Client: The target is a bacterial HTH arsR-type domain-containing protein: MRPLIHPAIDDVRPEAILHALSDPARAAIFARIMRAGCVEACSALAAVGDRVIPKSSLSNHFKILREAGLIRSERAGVEVRNHSRWDEIEARFPGLLPGIINAYAATPAGNADGIAALDDD

The starting binder is a nanobody of 126 residues: DVQLVESGGGLVQAGGSLRVSCAASGRTSRIYVTGWFRQAPGKEREFVAAIIWTGDSTYYADSVKGRFTISRDSAKNTVYLQMNSLKPEDTAVYYCAADFVLLNGDPSDPSEYQYWGQGTQVTVSS

Co-folded model of the target and the binder:
């Protein structure tokens, strides 16, 4: 079982955040984690838009978010719970996360197209 | 985290005007959107108006367009709803709501908002 890698807040890089959130579906996953405060890997995220995200793709999305410093993951038995690090990032980079997340929400057709394209990744 | 307090409600005659206010406190630098909703007795809560804090984008329910104006005073962390040409059907408890994101980009959906005030009564007499 691999260790869950989390950067210290002072080591979080803005370019890593931008890369992690450059994928519209991954940004939507992060926004749902942030809104819920904590989500189990599968059930809260199964219906992003009209699509069900494959379990293997979802695991990779969590890994990218975790290593970028956007979420903190912890094992709870056989499940992994993902917690938002929004407040830590907001304190360090004011306005960065709201700017990105709300820009996606302002382009609804783009969000639908981005989610539909994720199966090729 | 964020607390919202409405004020300025009251009794007004039809055709009159009233301004209600929504004062935000706490972590107000995170607020992205503020909306006004209303609920008359026995009815569902309905959207009235919303304003995006990072610009001047405003949204109105069709029933209030041209009569109501939403505005914001960033220095006071306060959002106003100016209600003109009031009608008896505008009688309701008016709630402000706020959030730091719009997950689905729909400011008219009450589920987009995590923070809600207690409401202020507006009564329009014929």
């Amino acid at each position: 079982m691999r260790p869950l890698i989390h950067p210290a807040i002072d080591d979080v890089r803005p370019e890593a955040i931008l890369h992690a959130l450059s994928d519209p579906a991954r940004a939507a996953i992060f926004a749902r984690i942030m809104r819920a405060g904590c989500v189990e890997a599968c059930s809260a995220l199964a219906a992003v838009g009209d699509r069900v995200i494959p379990k293997s793709s979802l695991s990779n999305h969590f890994k990218i978010l975790r290593e970028a410093g956007l979420i903190r993951s912890e094992r709870a038995g056989v499940e992994v719970r993902n917690h938002s690090r929004w407040d830590e990032i907001e304190a360090r980079f004011p306005g960065l996360l709201p700017g990105i997340i709300n820009a996606y929400a302002a382009t609804p057709a783009g969000n639908a197209d981005g989610i539909a394209a994720l199966d090729d990744d | 985290d964020v607390q919202l307090v409405e004020s300025g409600g009251g009794l007004v005659q039809a055709g009159g005007s009233l301004r209600v206010s929504c004062a935000a406190s706490g972590r107000t630098s995170r607020i992205y959107v503020t909306g006004w909703f209303r609920q008359a007795p026995g009815k569902e809560r309905e959207f009235v108006a919303a304003i995006i804090w990072t610009g001047d984008s405003t949204y109105y329910a069709d029933s209030v367009k041209g009569r109501f104006t939403i505005s914001r005073d960033s220095a006071k962390n306060t959002v106003y709803l100016q209600m003109n040409s009031l009608k008896p059907e505008d009688t309701a408890v008016y709630y402000c709501a706020a959030d730091f994101v719009l997950l689905n980009g729909d400011p008219s959906d009450p589920s987009e908002y995590q923070y809600w005030g207690q409401g202020t009564q507006v009564t329009v007499s014929s």

Which site are we discussing?

Consultant: It takes in helical target residues from A28 to R35, W86 to E90 and P98 to A103, plus loop residues G49, D50, G95 and A105 to A109. Numbering is sequential along each chain, with no antibody scheme. Every structure and effect on binding here is computed, not measured.

Client: Step one is R30→M in the binder's CDR1. The starting design, our current lead, has no reliable pose to show what R30 touches. I need a binder at least as good. Does this clear that bar?

Consultant: Yes, it is predicted to match it. The variant has no reliable pose either, and the change is not kept.

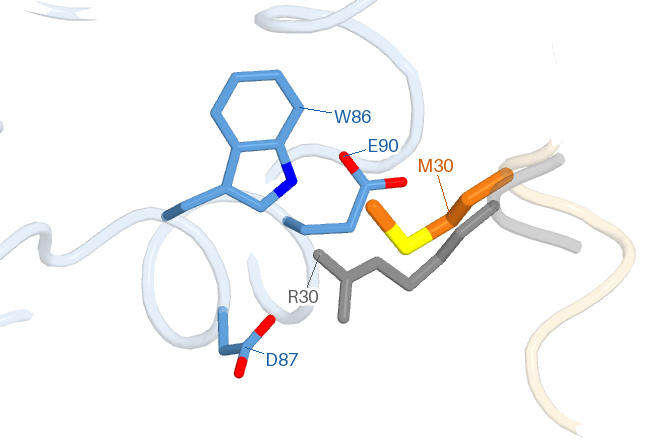
R30→M, with the old side chain gray, the new one orange, and target W86, D87 and E90 blue. Each close-up shows one of several predicted models, with close polar atoms joined by dashes; only those that persist from model to model count as bonds in the text.

Client: Next come D99→S and Y113→V in CDR3, whose contacts are also unknown. Does this variant lose affinity?

Consultant: No, predicted affinity is preserved. The binder still lacks a convincing position, and the starting design stays.

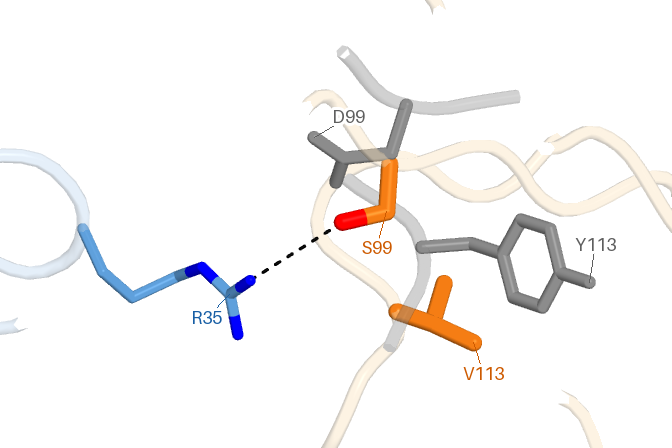
D99→S and Y113→V, shown with target R35.

Client: Do V101→Y and Q114→D, again at CDR3 positions without known partners, improve binding?

Consultant: No, predicted binding declines. With neither design reliably placed, contacts cannot explain why. Both changes are dropped.

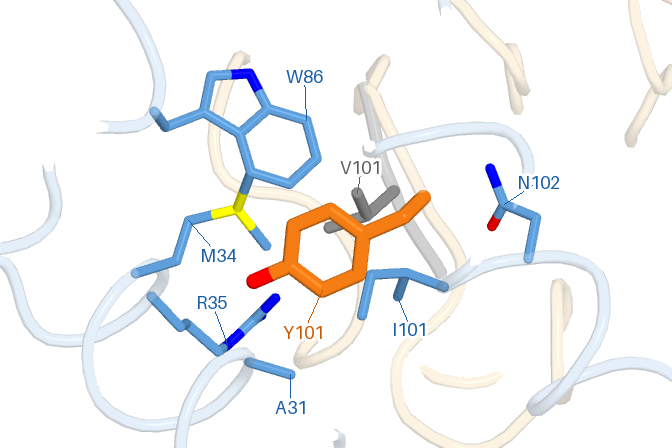
V101→Y, with target residues including M34, W86 and I101.

Client: Would F100→A, removing a CDR3 ring of uncertain placement, make the nanobody bind any differently?

Consultant: Yes, it is predicted to bind more strongly, and a credible pose appears. A100 rests against target M34 and W86, while its backbone hydrogen-bonds to target N102. A small side chain probably lets the loop settle more comfortably against these helices. This becomes the current lead.

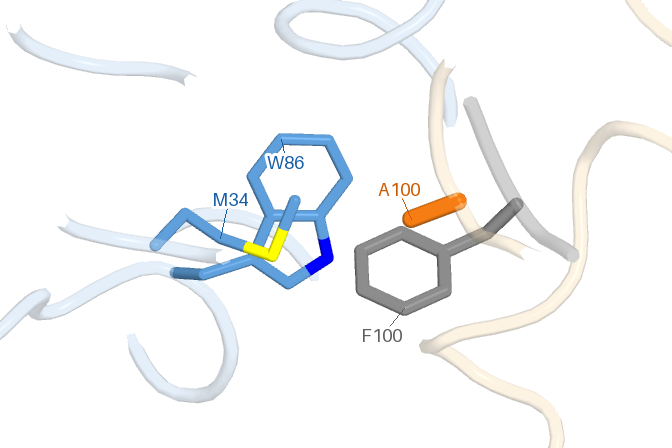
F100→A, shown with target M34 and W86.

Client: T58 in CDR2 has no consistent contact with the target. Is it true that T58→V leaves binding unaffected?

Consultant: Yes, essentially, in the prediction. V58 finds no partner either. Binder S111 loses a backbone hydrogen bond to target R35 without evident cost. We keep T58.

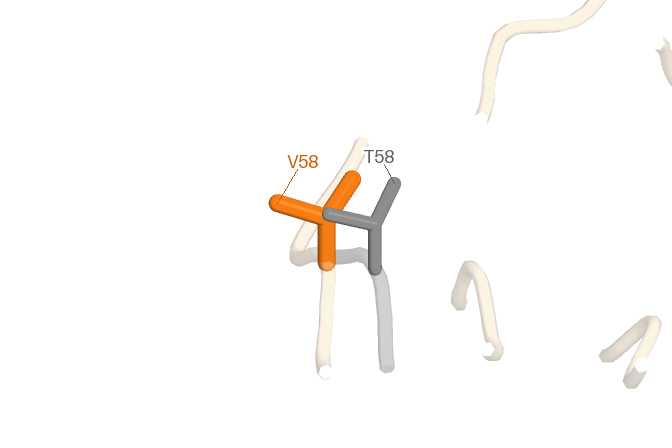
T58→V, with no target residue near enough to draw.

Client: Now A100→F with V101→L. Both existing residues touch target M34, W86 and N102, and V101 also reaches target I101. Is the variant at least as good as the current lead?

Consultant: No, it is predicted to fall far short, and the pose becomes unreliable again. Restoring phenylalanine is the likely culprit, given step four, though leucine may contribute. Neither is kept.

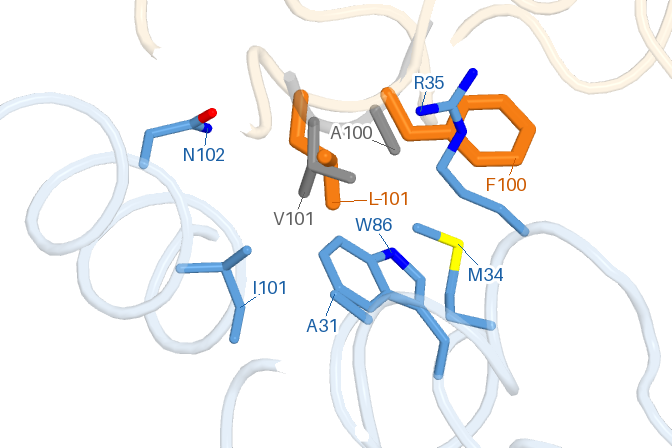
A100→F and V101→L, with target residues including M34, W86 and N102.

Client: D106 in CDR3 has no regular partner on the target. Does D106→N lose affinity?

Consultant: No, computed affinity holds. N106 is equally unengaged, which may be why removing the charge matters little. Binder D99 stops packing against target R35, and the current lead stays.

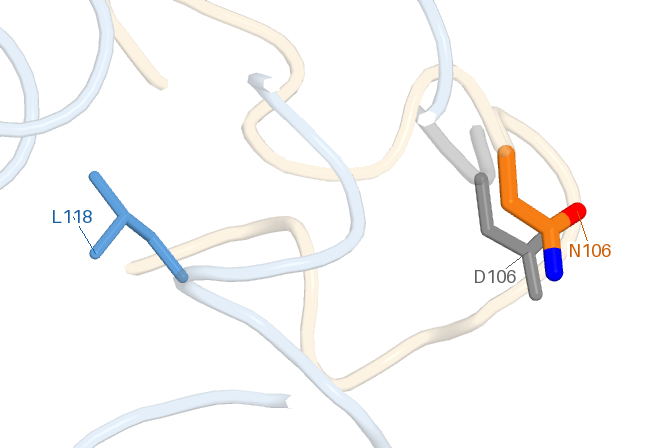
D106→N, shown with target L118.

Client: In CDR2, T54 lies against target P98 and G99, while S57 makes no lasting contact. Do T54→I and S57→R improve binding?

Consultant: Yes, predicted binding improves, and both are carried forward. I54 also covers target G95, and R57 hydrogen-bonds to the backbone of target N102. Binder Y59 and G105 gain hydrogen bonds to target A106's backbone, and Y59 meets target P108. Isoleucine plausibly suits the nonpolar glycine and proline patch, while arginine can reach carbonyls that serine cannot, but their contributions cannot be separated.

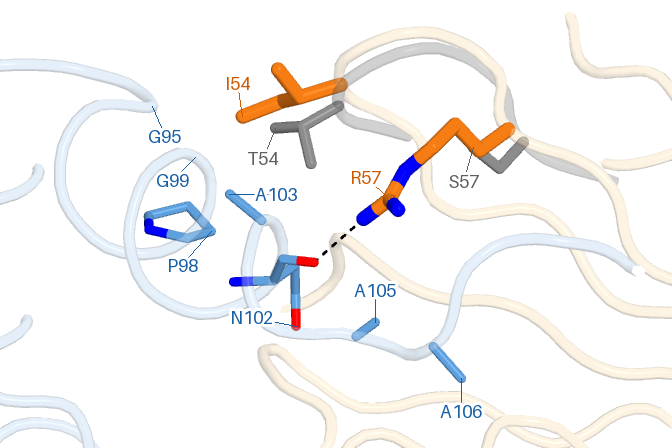
T54→I and S57→R, with target residues including G95, P98, G99 and N102.

Client: Binder S29 grazes target W86 and E90, and binder I52 leans on target N102. Would S29→N with I52→K bind any differently?

Consultant: Yes, more weakly in the model. N29 hydrogen-bonds to target W86 and D87, but K52 hardly meets N102 and the pose shifts. Despite some new packing elsewhere, binder I54 loses target G99, and binder Y59 loses target A106 and P108. The loosened CDR2 probably outweighs the gains. Both changes are dropped.

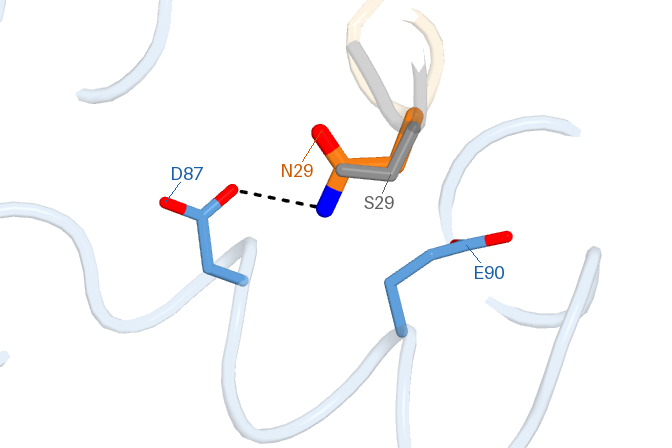
S29→N, shown with target D87 and E90.

Client: Binder V33 just brushes target N102, while I54 covers target G95, P98 and G99. Is it true that V33→S with I54→V leaves binding unaffected?

Consultant: No, predicted binding drops sharply. Neither new residue holds a contact, and binder R30, Y32 and Y59 lose interactions too. Shortening position 54 may uncover its patch, and V33 may support the loops, but either could be responsible. The current lead stands.

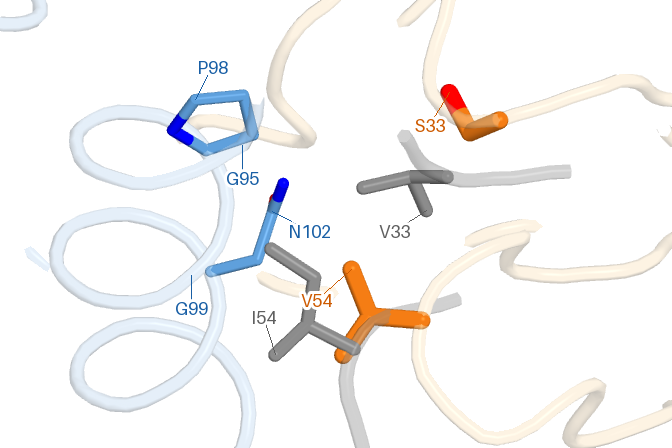
V33→S and I54→V, shown with target G95, P98, G99 and N102.

Client: Binder R27 forms a salt bridge with target D87, and binder D99 another with target R35. Does R27→K with D99→V at least match the current lead?

Consultant: Yes, and it is predicted to surpass it, so both are kept. K27 only skims D87, while V99 packs against R35. Binder Y32 gains target W86 as R30 leaves it, and binder V101 gains target A31 and P98. Exposed salt bridges often yield little because charges must shed water, so better packing may more than repay their loss.

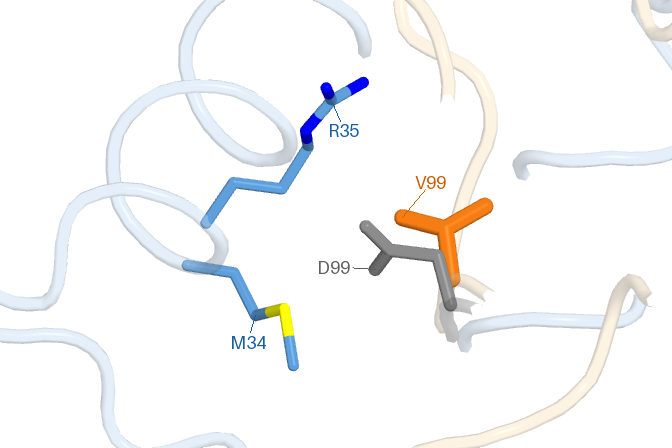
D99→V, shown with target M34 and R35.

Client: Now S29→T and L103→Y. S29 lightly touches target W86 and E90, and L103 sits on target A31 and R32. Does this variant lose affinity?

Consultant: No, it gains predicted affinity and becomes the current lead. T29's backbone hydrogen-bonds to target W86, Y103 keeps leucine's partners and adds target G49, and binder V101 gains target N102. The ring's longer reach and the new bond may both help.

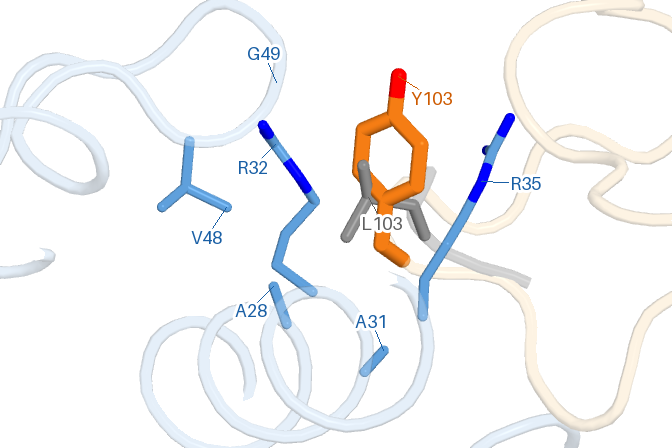
L103→Y, with target residues including A31, R32 and G49.

Client: Binder T58 grazes target P108, while Y59 packs against it and hydrogen-bonds to target A106's backbone. Do T58→F and Y59→N improve binding?

Consultant: No, predicted binding is on a par. Neither new residue engages the target, though binder Y103 gains a hydrogen bond to target R32. Either that compensates or Y59's contacts are dispensable. Neither change is kept.

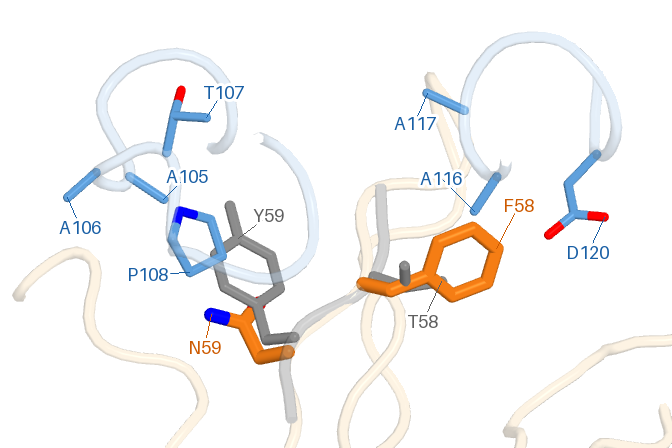
T58→F and Y59→N, with target residues including A106 and P108.

Client: Binder R30 now packs against target M34 and pairs with the charge of target D87. Binder Q114 lies against target R35 and hydrogen-bonds to its backbone. Would R30→I with Q114→H bind any differently?

Consultant: Yes, weaker binding is expected, so both are dropped. H114 still engages R35, but I30 only brushes target W86 and D87, and binder T29 loses its hydrogen bond. Losing arginine's reach and charge is a plausible cause, although binder K27 takes over the salt bridge and histidine may share the blame.

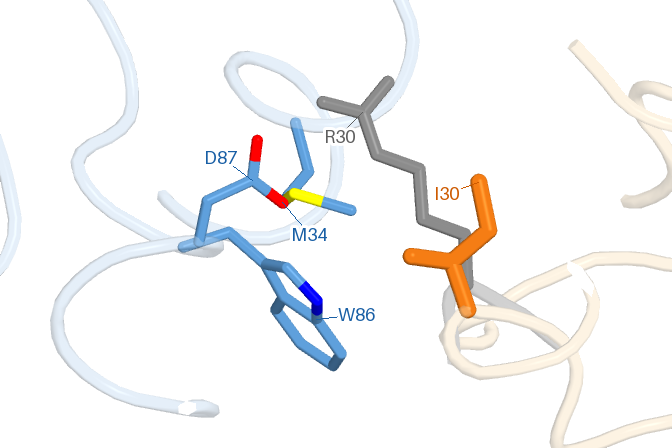
R30→I, shown with target M34, W86 and D87.

Client: Binder Y59 contacts target A106 and P108, and Y103 covers target A31, R32 and G49. Is it true that Y59→S with Y103→S leaves binding unaffected?

Consultant: No, modelled binding drops. Both serines make only glancing contact. Binder V101 loses target N102, and binder Y113 loses its bond to target R35, though binder E112 gains a salt bridge there. Since replacing Y59 is tolerated in step thirteen, the missing Y103 ring seems the likelier cause. Both tyrosines stay.

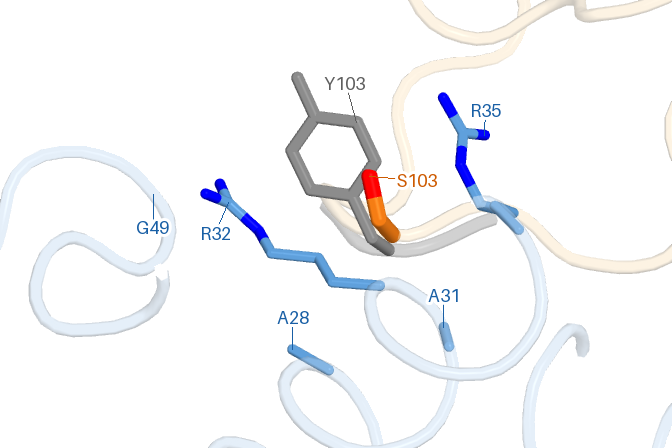
Y103→S, with target residues including A31, R32 and G49.

Client: Binder T29 hydrogen-bonds through its backbone to target W86, and R57 to the backbone of target A105 and A106. Does T29→R with R57→S meet the standard of the current lead?

Consultant: No, predicted binding falls far short. R29 rests against target E90 instead, and S57 holds nothing. Losing hydrogen bonds in two separate loops probably explains the large drop. Neither change is kept.

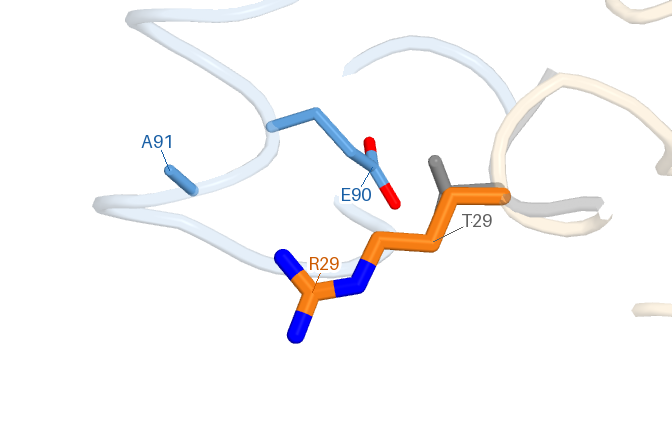
T29→R, shown with target E90 and A91.

Client: Binder A100 touches target W86, and its backbone hydrogen-bonds to target N102. Does A100→F alone lose affinity?

Consultant: Yes, a great deal of predicted affinity is lost. F100 keeps that bond and touches more of the target: M34, W86, E90 and P98. However, CDR1 rearranges its contacts, with binder T29 and Y32 losing W86 and R30 losing M34. The ring probably crowds its neighbors out of better positions. Alanine stays.

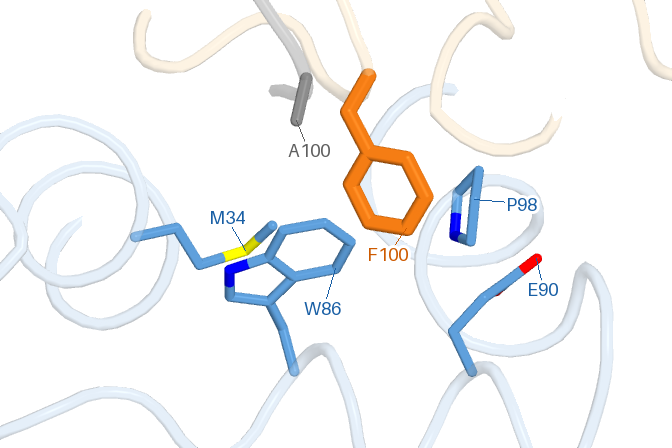
A100→F, shown with target M34, W86, E90 and P98.

Client: Binder I54 covers target G95, P98 and G99, and R57 bonds to the backbone of target A105 and A106. Do I54→V and R57→I improve binding?

Consultant: No, computed binding declines. V54 retains only G99, and I57 lies against A106 with a side chain that cannot hydrogen-bond. Reduced coverage and lost polar contacts may both count. The pair is dropped.

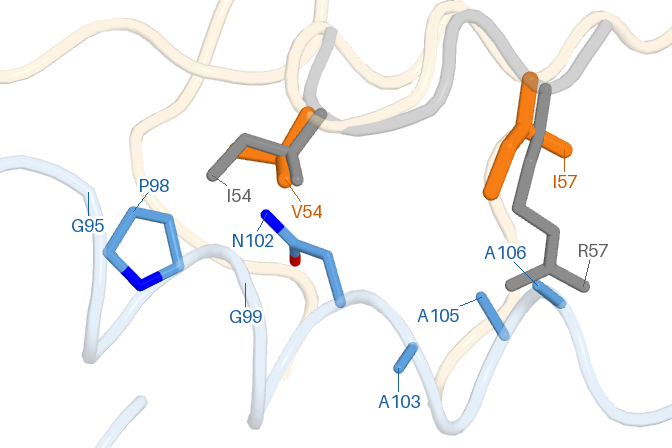
I54→V and R57→I, with target residues including G95, P98, G99, A105 and A106.

Client: Which design is best overall?

Consultant: The one from step twelve, carrying R27→K, S29→T, T54→I, S57→R, D99→V, F100→A and L103→Y. It has a confidently modelled interface and is predicted to bind far better than the start.

Its sequence is: DVQLVESGGGLVQAGGSLRVSCAASGKTTRIYVTGWFRQAPGKEREFVAAIIWIGDRTYYADSVKGRFTISRDSAKNTVYLQMNSLKPEDTAVYYCAAVAVLYNGDPSDPSEYQYWGQGTQVTVSS

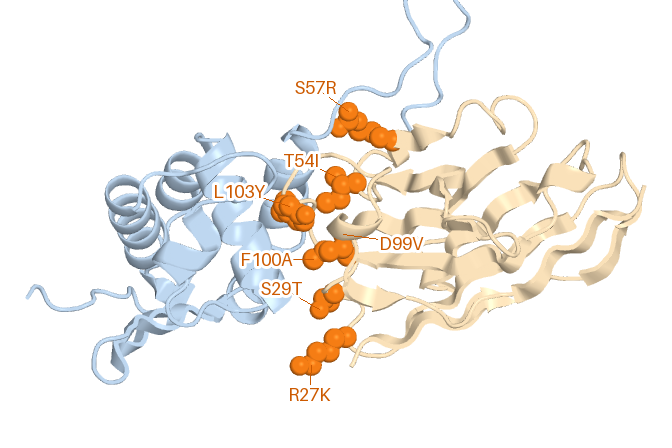
The whole final complex, with the target pale blue, the binder pale orange and side chains that differ from the start as orange spheres.

Client: What does this target want from a binder?

Consultant: The predictions most clearly favor a small residue at binder position 100, beside target W86, where single changes in both directions support alanine over phenylalanine. Around it, binder V101 fills a largely nonpolar patch, and the CDR3 backbone hydrogen-bonds to target R35, N102 and A106.

The other preferences rest on paired changes and are less certain. The predictions favor isoleucine at 54 over target G95, P98 and G99, a long hydrogen-bond donor such as arginine at 57 for the target's loop backbone, and tyrosine at 103 reaching target G49. They also favor designs with binder T29 by target W86, R30 paired with target D87, and V99 against target R35. Binder positions 58, 59 and 106 appear more tolerant.

They argue against bulk at 100, lysine at 52, and shorter side chains at 54, 57 or 103. Extra contacts at one residue are a poor guide when its neighbors lose their hold.